# Antibody Fv mutations against a Massilia zinc-finger protein

The target was a transcription factor zinc-finger domain-containing protein from unclassified Massilia.

Target sequence (residues cited without a prefix): MEAYWYKVCPRCDGQGRLVICKRSDNGALFFHCDECEAAWNTAPEIGDPGKVFMGLDIPATRAGMDDIARHGWTQYAKKPYHK

Starting Fv (heavy chain H: and light chain L:, each numbered sequentially): VH: QVQLQQSDAELVKPGASVKISCKASGYTYKKYFMHWVKQKPEQGLEWIGYIYFYNGNTKYNEKFKGKATLTADKSSSTAYMQLNSLTSEDSAVYFCKMSGYDYWGQGTTLTVSS VL: DIVMTQSQKFMSTSLGNRVSVTCKASQNIDNNLAWFQQKPGQSPKTLIYSASYRVSGVPDRFTGSGSGTDFTLTINNVQSEDLAEYFCQQYEDKTLTFGGGTKLEIK

The two are predicted to dock like this:
């Protein structure tokens, strides 16, 4: 199953990539940095230190294209993730 | 509140080595990068490299390979930068910066003079 | 490496004026650009990230714009405390690079 990432993480100064992930509890999508673990619930909030959360309290998986399309997030899923 | 405290200014002779420290306090999360940045008087900023505090992995600007060595001590939450074979071109203020927006150390002035 | 160019090394203005600091990237960096303010004798402070988003606590008179290769930091209603050097920095590439800086003087 292919996963996707949107942009480099502004919190870790570009060292990580924001992977599109799905919460296991409710299926909501979010962006998660694969290095510093910073996460944001929506694209406009990316980088906002007031909206960031670190480390998940709830299990999550990488989102596939079916989930991404279902949520109307195809505009963010332009880069395949192979890490 | 996160605070980065760097070691005191150094005055050294050419050819020596120096080790600059950067101690993090008020932050318990380990998955962060500590960046090091050089600023010469009247000149811009140069990125030296980082150490990923979680696992010790490093990346260097090619210009600084062989000049700088980055290490970290997890138990003391302290990052170190060693500069070798010092010349007057190494005279600068050196900053540590934790990954994040406003986590900079206060700077350490290094003066290399004969 | 991605070269960041700030063509103006010095700028002089008066209180209340509007100034624009420019930064050009040698290749497309999308919006992966930060602006820093460094007052004399101090460490840098982040003003803007993602080209246009202000860090919390940064006054509204600082605005960032641009994407791709051409970026601008605009300071409206310049205040005496804005005496500083301003740097752009790209984080599109893992090797971080800074612009050469622009020193703002206030007459």
């Amino acid at each position: 199953m292919e996963a996707y990432w949107y942009k480099v993480c502004p919190r870790c100064d570009g060292q990580g990539r924001l992977v599109i992930c799905k919460r296991s509890d409710n299926g909501a999508l979010f962006f998660h940095c694969d290095e510093c673990e910073a996460a944001w619930n929506t694209a406009p909030e990316i980088g906002d230190p007031g909206k960031v959360f670190m480390g998940l309290d709830i299990p999550a998986t990488r989102a596939g294209m079916d989930d991404i399309a279902r949520h109307g997030w195809t505009q963010y899923a332009k880069k395949p993730y192979h890490k | 509140q996160v605070q980065l405290q760097q070691s005191d200014a150094e005055l050294v002779k050419p050819g020596a080595s120096v080790k600059i420290s950067c101690k993090a306090s008020g932050y318990t999360y380990k998955k962060y990068f500590m960046h090091w940045v050089k600023q010469k008087p009247e000149q811009g900023l140069e990125w030296i490299g980082y150490i990923y505090f979680y696992n010790g992995n490093t990346k260097y600007n090619e210009k600084f390979k062989g000049k700088a060595t980055l290490t970290a001590d997890k138990s003391s939450s302290t990052a170190y930068m060693q500069l070798n074979s010092l010349t007057s071109e190494d005279s600068a203020v050196y900053f540590c910066k934790m990954s994040g927006y406003d986590y900079w150390g206060q700077g350490t002035t290094l003066t290399v003079s004969s | 490496d991605i070269v960041m160019t700030q063509s103006q090394k010095f700028m002089s203005t008066s209180l209340g004026n509007r100034v624009s600091v420019t930064c050009k990237a040698s290749q497309n960096i999308d919006n992966n650009l930060a602006w820093f303010q460094q007052k004399p004798g101090q460490s840098p402070k982040t003003l803007i990230y993602s080209a246009s988003y202000r860090v919390s606590g940064v006054p509204d008179r600082f605005t960032g714009s641009g994407s791709g290769t051409d970026f601008t930091l605009t300071i409206n209603n310049v205040q005496s405390e804005d005496l500083a050097e301003y740097f752009c920095q790209q984080y599109e590439d893992k090797t971080l690079t800074f612009g050469g800086g622009t020193k703002l003087e206030i007459k």

All structures and binding effects described here, however plausible, were computed rather than measured.

Trial 1. L:S50N made the starting design more likely to bind, by the model. In CDR-L2, L:Ser50 had only grazed the target's Pro10. The longer asparagine packed against Pro10 and hydrogen-bonded to Lys7 and the Ile46 backbone, probably helped by an amide that can both donate and accept. Nearby, L:Asn32 replaced L:Asn31 as a partner of Lys7, and L:Tyr49 lost a bond to the Gly47 backbone. This design became the current lead.

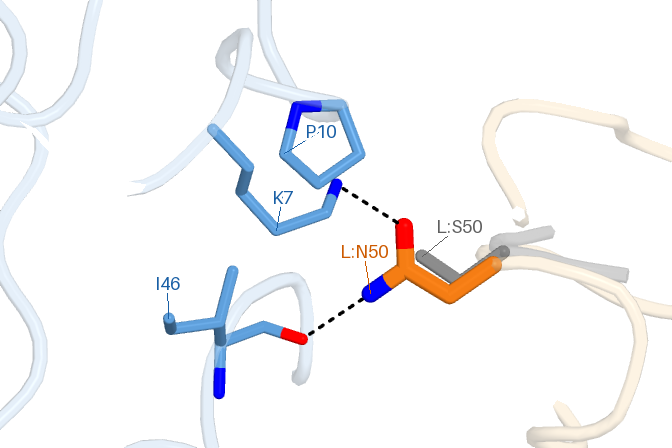
L:S50N beside Lys7, Pro10 and Ile46, with the old side chain gray, the new one orange and target residues blue. These views use one predicted model apiece and draw its polar contacts as dashes; the text goes by what most predictions agree on, which may be fewer bonds.

Trial 2. With H:Y52F + H:S99D, the modelled interaction got stronger. Removing the hydroxyl of H:Tyr52 in CDR-H2 cost a hydrogen bond to the Glu35 backbone. In CDR-H3, H:Asp99 lay against Cys12 as the serine had, but brought a negative charge close to Asp13. H:His35 traded its bond to Asp13 for packing against Gln15, and L:Asn31 regained Lys7. These contacts did not explain the gain, and neither mutation could be credited alone. Both were carried forward.

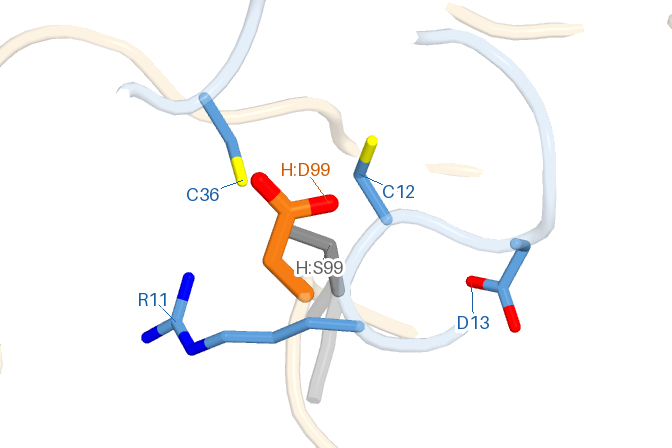
H:S99D with target residues Arg11, Cys12, Asp13 and Cys36.

Trial 3. L:L96I left the modelled interaction about as strong as in the current lead. Leucine and isoleucine both rested against Asp13 from this CDR-L3 position, consistent with their similar size and hydrophobicity. L:Gln89 gained a hydrogen bond to Asp13 and L:Tyr49 packed against Asp48, without evident benefit. L:Leu96 was kept.

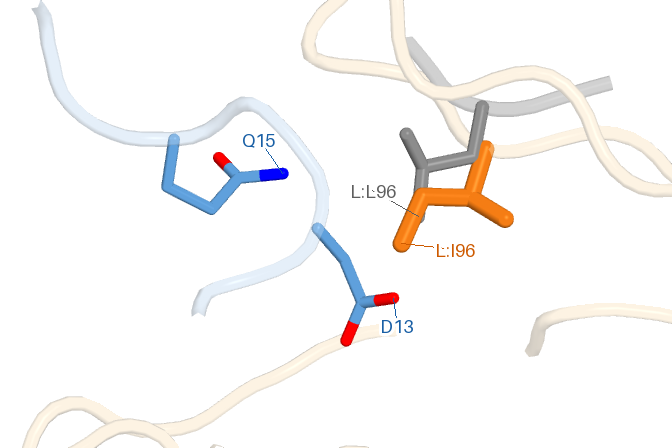
L:L96I with target residues Asp13 and Gln15.

Trial 4. After L:Y49R + L:Y91I, the design was far less likely to bind, by the model. The framework residue L:Tyr49 had covered Gly47 and hydrogen-bonded to the Asp48 backbone, whereas arginine only brushed Pro10 and Gly47. In CDR-L3, L:Ile91 kept the tyrosine's contacts with Val8, Pro10, Asp13 and Gly14. Elsewhere, hydrogen bonds from H:Tyr101 to the Gly47 backbone and from L:Asn32 to Lys7 disappeared. New packing against Arg11 and a salt bridge from L:Asp30 to Lys79 apparently could not compensate. Both mutations were dropped.

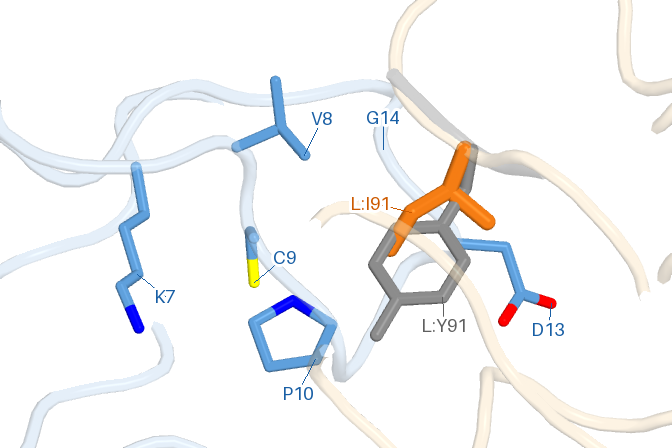
L:Y91I with target residues Val8, Pro10, Asp13 and Gly14.

Trial 5. H:F53H made no appreciable difference to predicted binding. Neither phenylalanine nor histidine kept a steady contact with the target from this CDR-H2 position, which probably explained why a more polar ring mattered so little. The current lead stayed as it was.

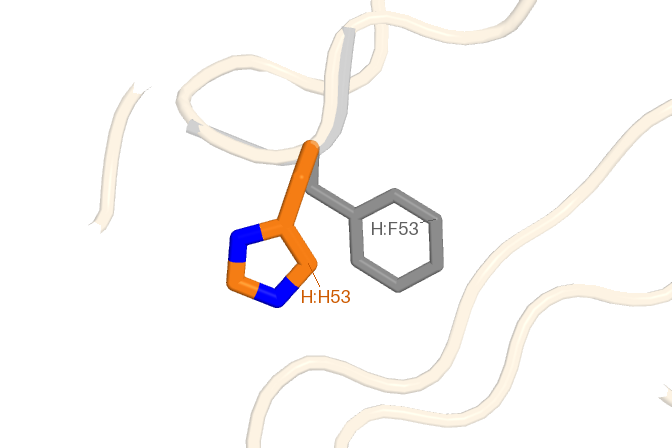
H:F53H, with no target residue near enough to be drawn.

Trial 6. The variant carrying L:Y91I + L:E92D was about as likely to bind as the current lead, by the model. L:Ile91 again took over the packing against Val8, Pro10, Asp13 and Gly14, while the neighbouring acid only skimmed Val8 at either length. An aromatic ring thus seemed dispensable at L:91, which pointed to L:Y49R as the likelier cause of the loss in trial 4. Neither mutation was kept.

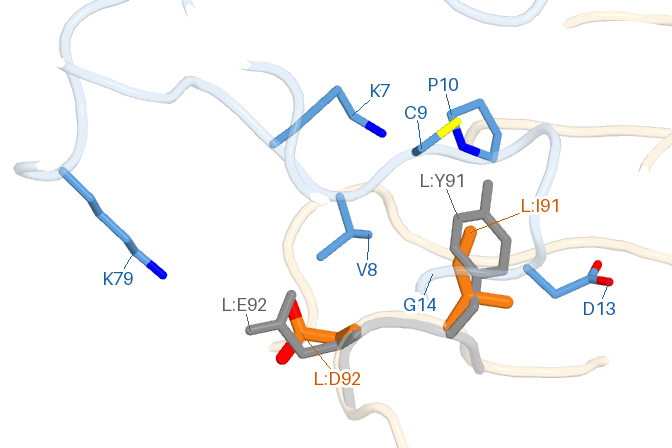
L:Y91I + L:E92D with target residues including Val8, Pro10, Asp13, Gly14 and Lys79.

Trial 7. H:D99S + L:N50S restored two starting serines, and the modelled interaction got much weaker. L:Ser50 gave up the hydrogen bonds to Lys7 and the Ile46 backbone and scarcely reached Pro10, and L:Asn32 also let go of Lys7. H:Ser99 still lay against Cys12, now without the like charge near Asp13, while H:His35 bonded to Asp13 and H:Tyr29 to the Cys36 backbone. The visible losses centred on L:50, although the paired change could not separate the two positions. The current lead retained H:Asp99 and L:Asn50.

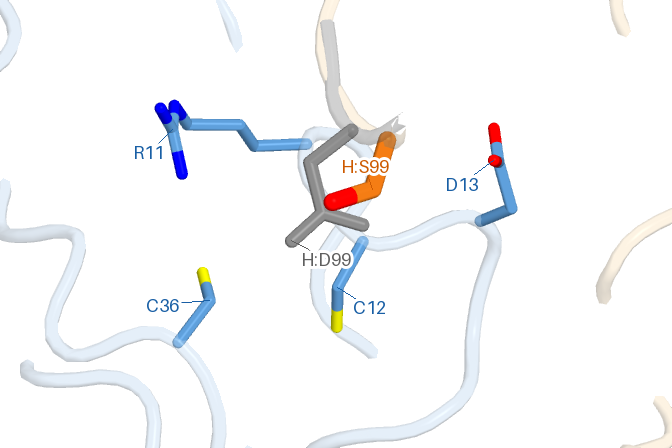
H:D99S with target residues Arg11, Cys12, Asp13 and Cys36.

Trial 8. With H:Y50H + L:L96V, the modelled interaction held roughly steady. In CDR-H2, H:His50 preserved the tyrosine's packing against Gln15 and added a hydrogen bond to it. The shorter L:Val96 drew back from Asp13, which gained a bond from L:Gln89. Small gains and losses may have cancelled, or both changes may have mattered little. Neither was carried forward.

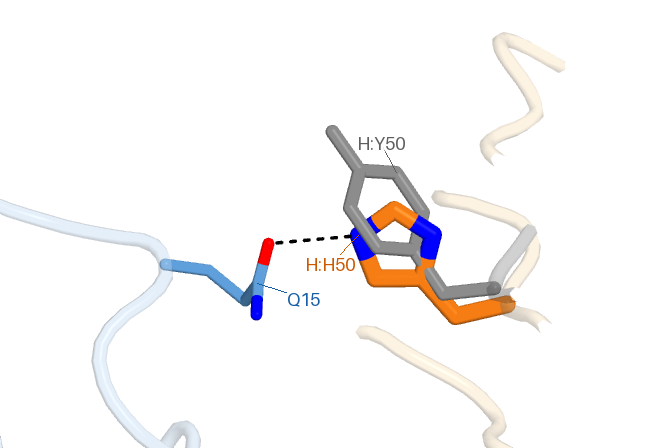
H:Y50H with the target's Gln15.

Trial 9. H:Y101W + L:N32L left the design far less likely to bind, by the model. H:Tyr101 in CDR-H3 had packed against Gly47 and Pro49 and bonded to the Gly47 backbone, while L:Asn32 in CDR-L1 had bonded to Lys7 and rested on Val8. The variant could not be placed reliably on the target, so its contacts were unknown. Tryptophan is bulkier and lacks the hydroxyl, and a leucine side chain cannot hydrogen-bond, so either might have been responsible. Both were discarded.

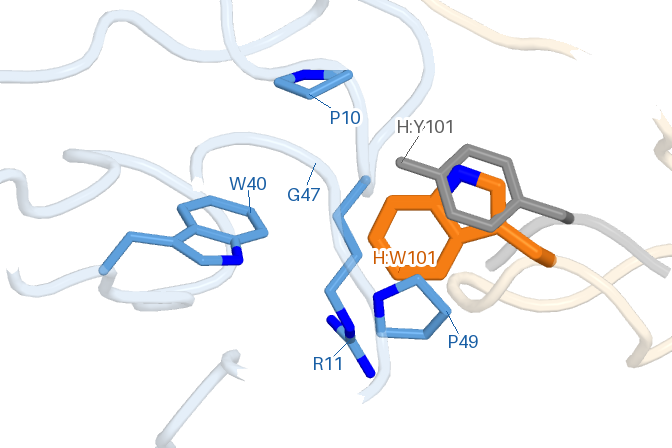
H:Y101W with target residues Pro10, Arg11, Trp40, Gly47 and Pro49.

Trial 10. H:F33T + H:D99Y weakened the modelled interaction greatly. The ring of H:Phe33 in CDR-H1 had spanned Cys12, Gln15 and Glu35, but the small threonine hardly reached Cys12. H:Tyr99 packed against Arg11 instead of Cys12, and L:Asn50 lost its packing on Pro10. Uncovering Cys12 from both positions plausibly outweighed new contacts from H:Lys31 to Leu56 and from H:His35 to Asp13. The current lead was unchanged.

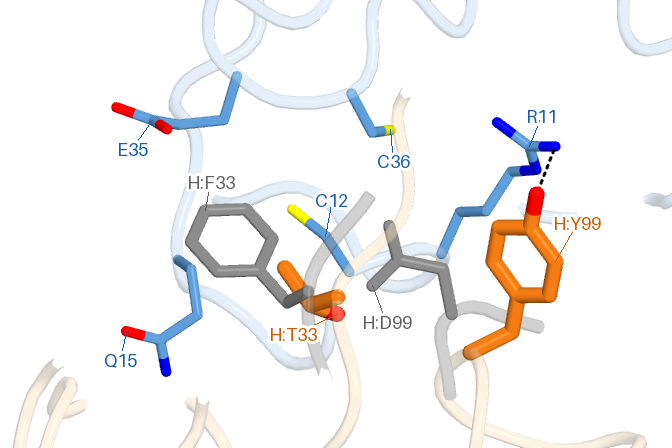
H:F33T + H:D99Y with target residues Arg11, Cys12, Gln15, Glu35 and Cys36.

Trial 11. L:Y53W + L:Y91I made binding less likely, by the model. In CDR-L2, the larger L:Trp53 settled against Pro44, which tyrosine had only grazed. L:Ile91 kept the usual contacts of its position, and H:Tyr101 gained packing against Pro10 and Arg11. The contacts did not account for the decline. Since L:Y91I had been tolerated in trial 6, the tryptophan or the combination was the likelier cause. Neither mutation was retained.

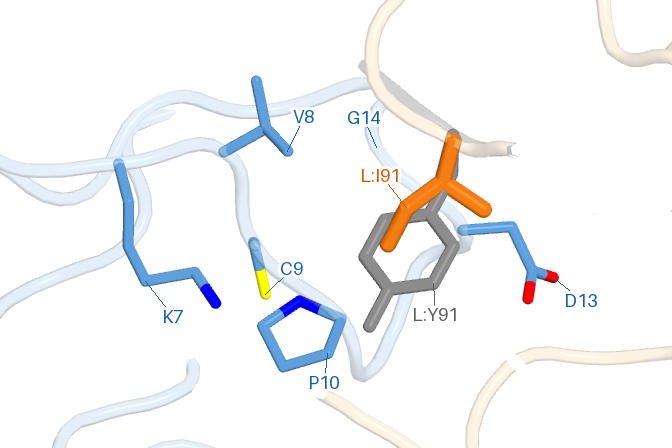
L:Y91I beside the target's Lys7 to Pro10, Asp13 and Gly14.

Trial 12. With H:F52R alone, the modelled interaction got weaker. Where phenylalanine had made only light contact with Glu35, arginine packed against it, formed a salt bridge and hydrogen-bonded to its backbone. Across the interface, L:Asn31 lost its bond to Lys7. The new ion pair may not have repaid the cost of ordering and desolvating a long, charged side chain. H:Phe52 stayed.

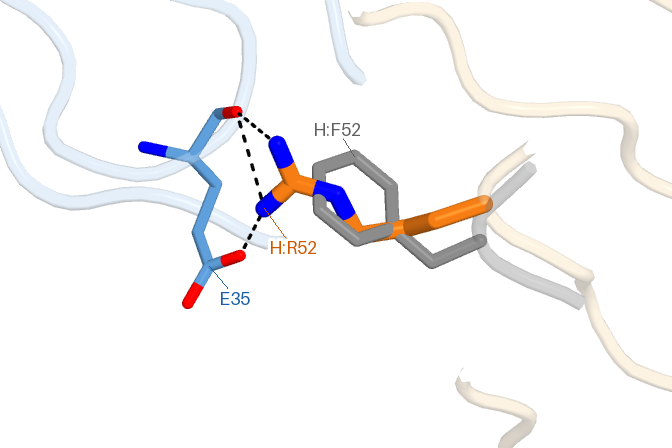
H:F52R with the target's Glu35.

Trial 13. L:N32A + L:K94F produced a design much less likely to bind, by the model. Alanine lost the hold of L:Asn32 on Lys7 and Val8. In CDR-L3, L:Lys94 had packed against Gln15 and bonded to it through its own backbone. The Fv now sat differently, with L:Phe94 against Ala43 and Pro44 and L:Ala32 just reaching Lys78. L:Asn31 and H:His35 also lost Lys7 and Gln15, respectively, suggesting that these two target residues had helped set the original orientation. Both mutations were dropped.

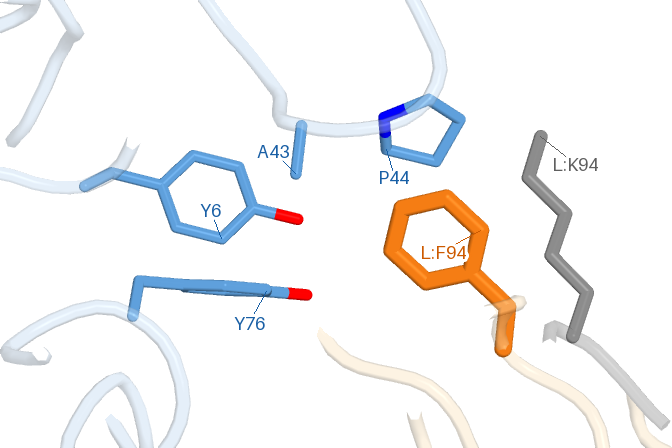
L:K94F with target residues Tyr6, Ala43, Pro44 and Tyr76, the old binder overlaid on the new pose.

Trial 14. L:N32R by itself made the modelled interaction far weaker. Arginine packed along Lys7 and Val8 and bonded to the Val8 backbone, but the hydrogen bonds to Lys7 from L:31, L:32 and L:50 all vanished. A positive side chain that cannot accept a hydrogen bond was probably a poor neighbour for this lysine, even though L:Asp30 formed a new salt bridge to it. L:Asn32 was kept.

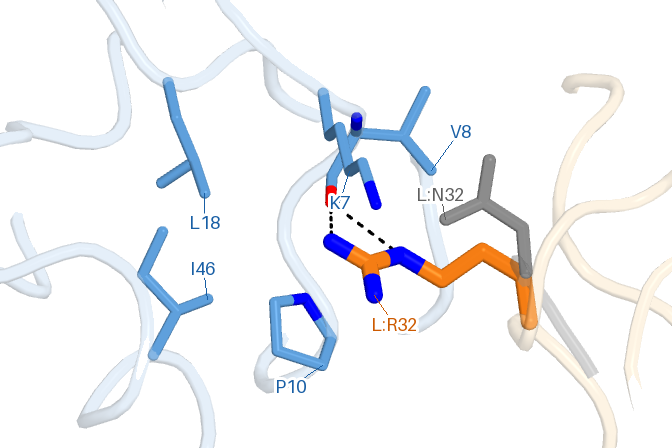
L:N32R with target residues Lys7, Val8, Pro10, Leu18 and Ile46.

Trial 15. After L:Y91R, binding was far less likely, by the model. Arginine formed a salt bridge with Asp13 but abandoned the tyrosine's packing against Val8, Pro10 and Gly14. H:Asp99 gained a salt bridge to Arg11, while L:Asn31 and L:Asn32 both lost Lys7. Taken with the isoleucine variants, this suggested that covering the largely nonpolar patch mattered more at L:91 than pairing with the charge of Asp13. L:Tyr91 remained.

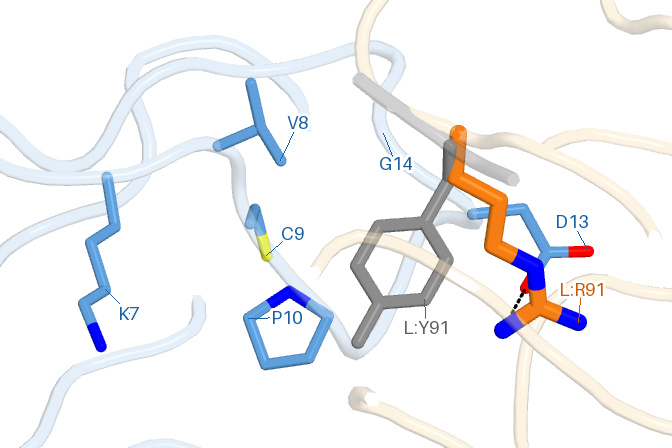
L:Y91R with target residues including Lys7, Val8, Pro10, Asp13 and Gly14.

Trial 16. L:Y53K + L:V55L strengthened the modelled interaction. Both positions lay in CDR-L2. L:Lys53, like the tyrosine before it, only brushed Pro44. L:Val55 had made no lasting contact, whereas the longer leucine reached the ring of Pro49. This added hydrophobic packing was a plausible source of the gain, though a contribution from the lysine could not be excluded. Both mutations entered the current lead.

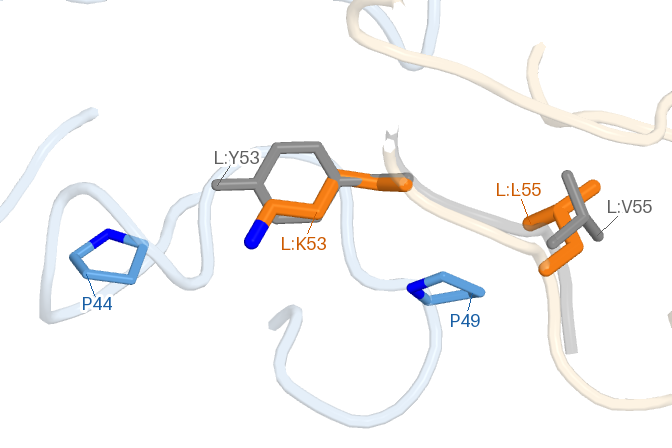
L:Y53K + L:V55L with target residues Pro44 and Pro49.

Trial 17. L:L55I left the design about as likely to bind as the current lead, by the model. Isoleucine, which branches nearer the backbone, made only marginal contact with Pro49. That loosening had no clear cost, so close packing on Pro49 was probably not the whole explanation for trial 16. L:Leu55 was kept.

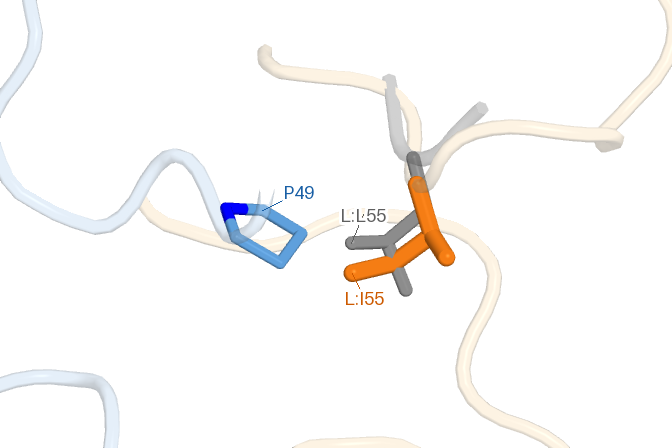
L:L55I with the target's Pro49.

The best design overall came from trial 16 and carried H:Y52F + H:S99D + L:S50N + L:Y53K + L:V55L. By the model, it was far more likely to bind than the starting Fv, and its interface was predicted with confidence.

Final sequence: VH: QVQLQQSDAELVKPGASVKISCKASGYTYKKYFMHWVKQKPEQGLEWIGYIFFYNGNTKYNEKFKGKATLTADKSSSTAYMQLNSLTSEDSAVYFCKMDGYDYWGQGTTLTVSS VL: DIVMTQSQKFMSTSLGNRVSVTCKASQNIDNNLAWFQQKPGQSPKTLIYNASKRLSGVPDRFTGSGSGTDFTLTINNVQSEDLAEYFCQQYEDKTLTFGGGTKLEIK

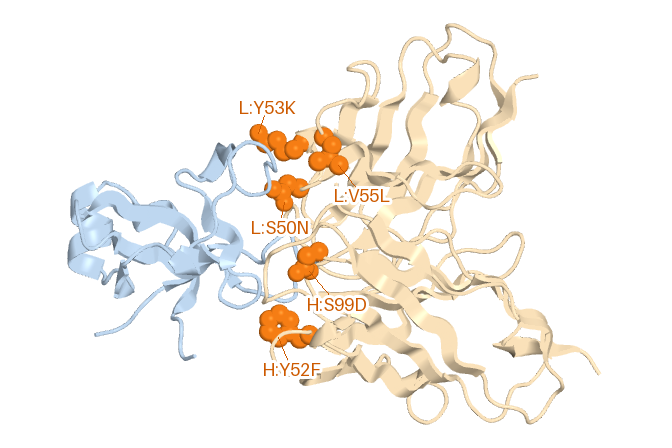
The whole final complex, with the target pale blue, the binder pale orange and side chains that differ from the start as orange spheres.

The predictions favored a binder that enclosed the target from Lys7 to Gln15 and also reached Ile46 to Pro49. Lys7 was best met by the neutral amides of L:Asn31, L:Asn32 and L:Asn50, with single mutations supporting the latter two. The patch of Val8, Pro10 and Gly14 suited an uncharged packing residue at L:91, either tyrosine or, apparently, isoleucine. L:Tyr49 and H:Tyr101 combined packing with backbone hydrogen bonds around Gly47 and Asp48, H:Phe33 and H:Asp99 covered Cys12, and L:Lys94 held Gln15, although these were changed only in paired mutations. Phenylalanine was favored at H:52, and leucine or isoleucine served at L:55 and L:96. The salt bridges from H:Lys31 to Glu37 and H:Lys97 to Asp13, and the bonds from H:Tyr27 and H:Gly100 to Arg11, appeared in both the starting and final designs but went untested.

The predictions disfavored arginine at L:32, L:91 and H:52, and probably at L:49, even where it added a salt bridge. They also went against paired changes that shrank H:Phe33, removed the amide of L:Asn32, or put tryptophan at L:53 or H:101. On the whole, they favored keeping the hydrogen bonds around Lys7 and the packing across Val8 to Gly14 over adding contacts with larger side chains.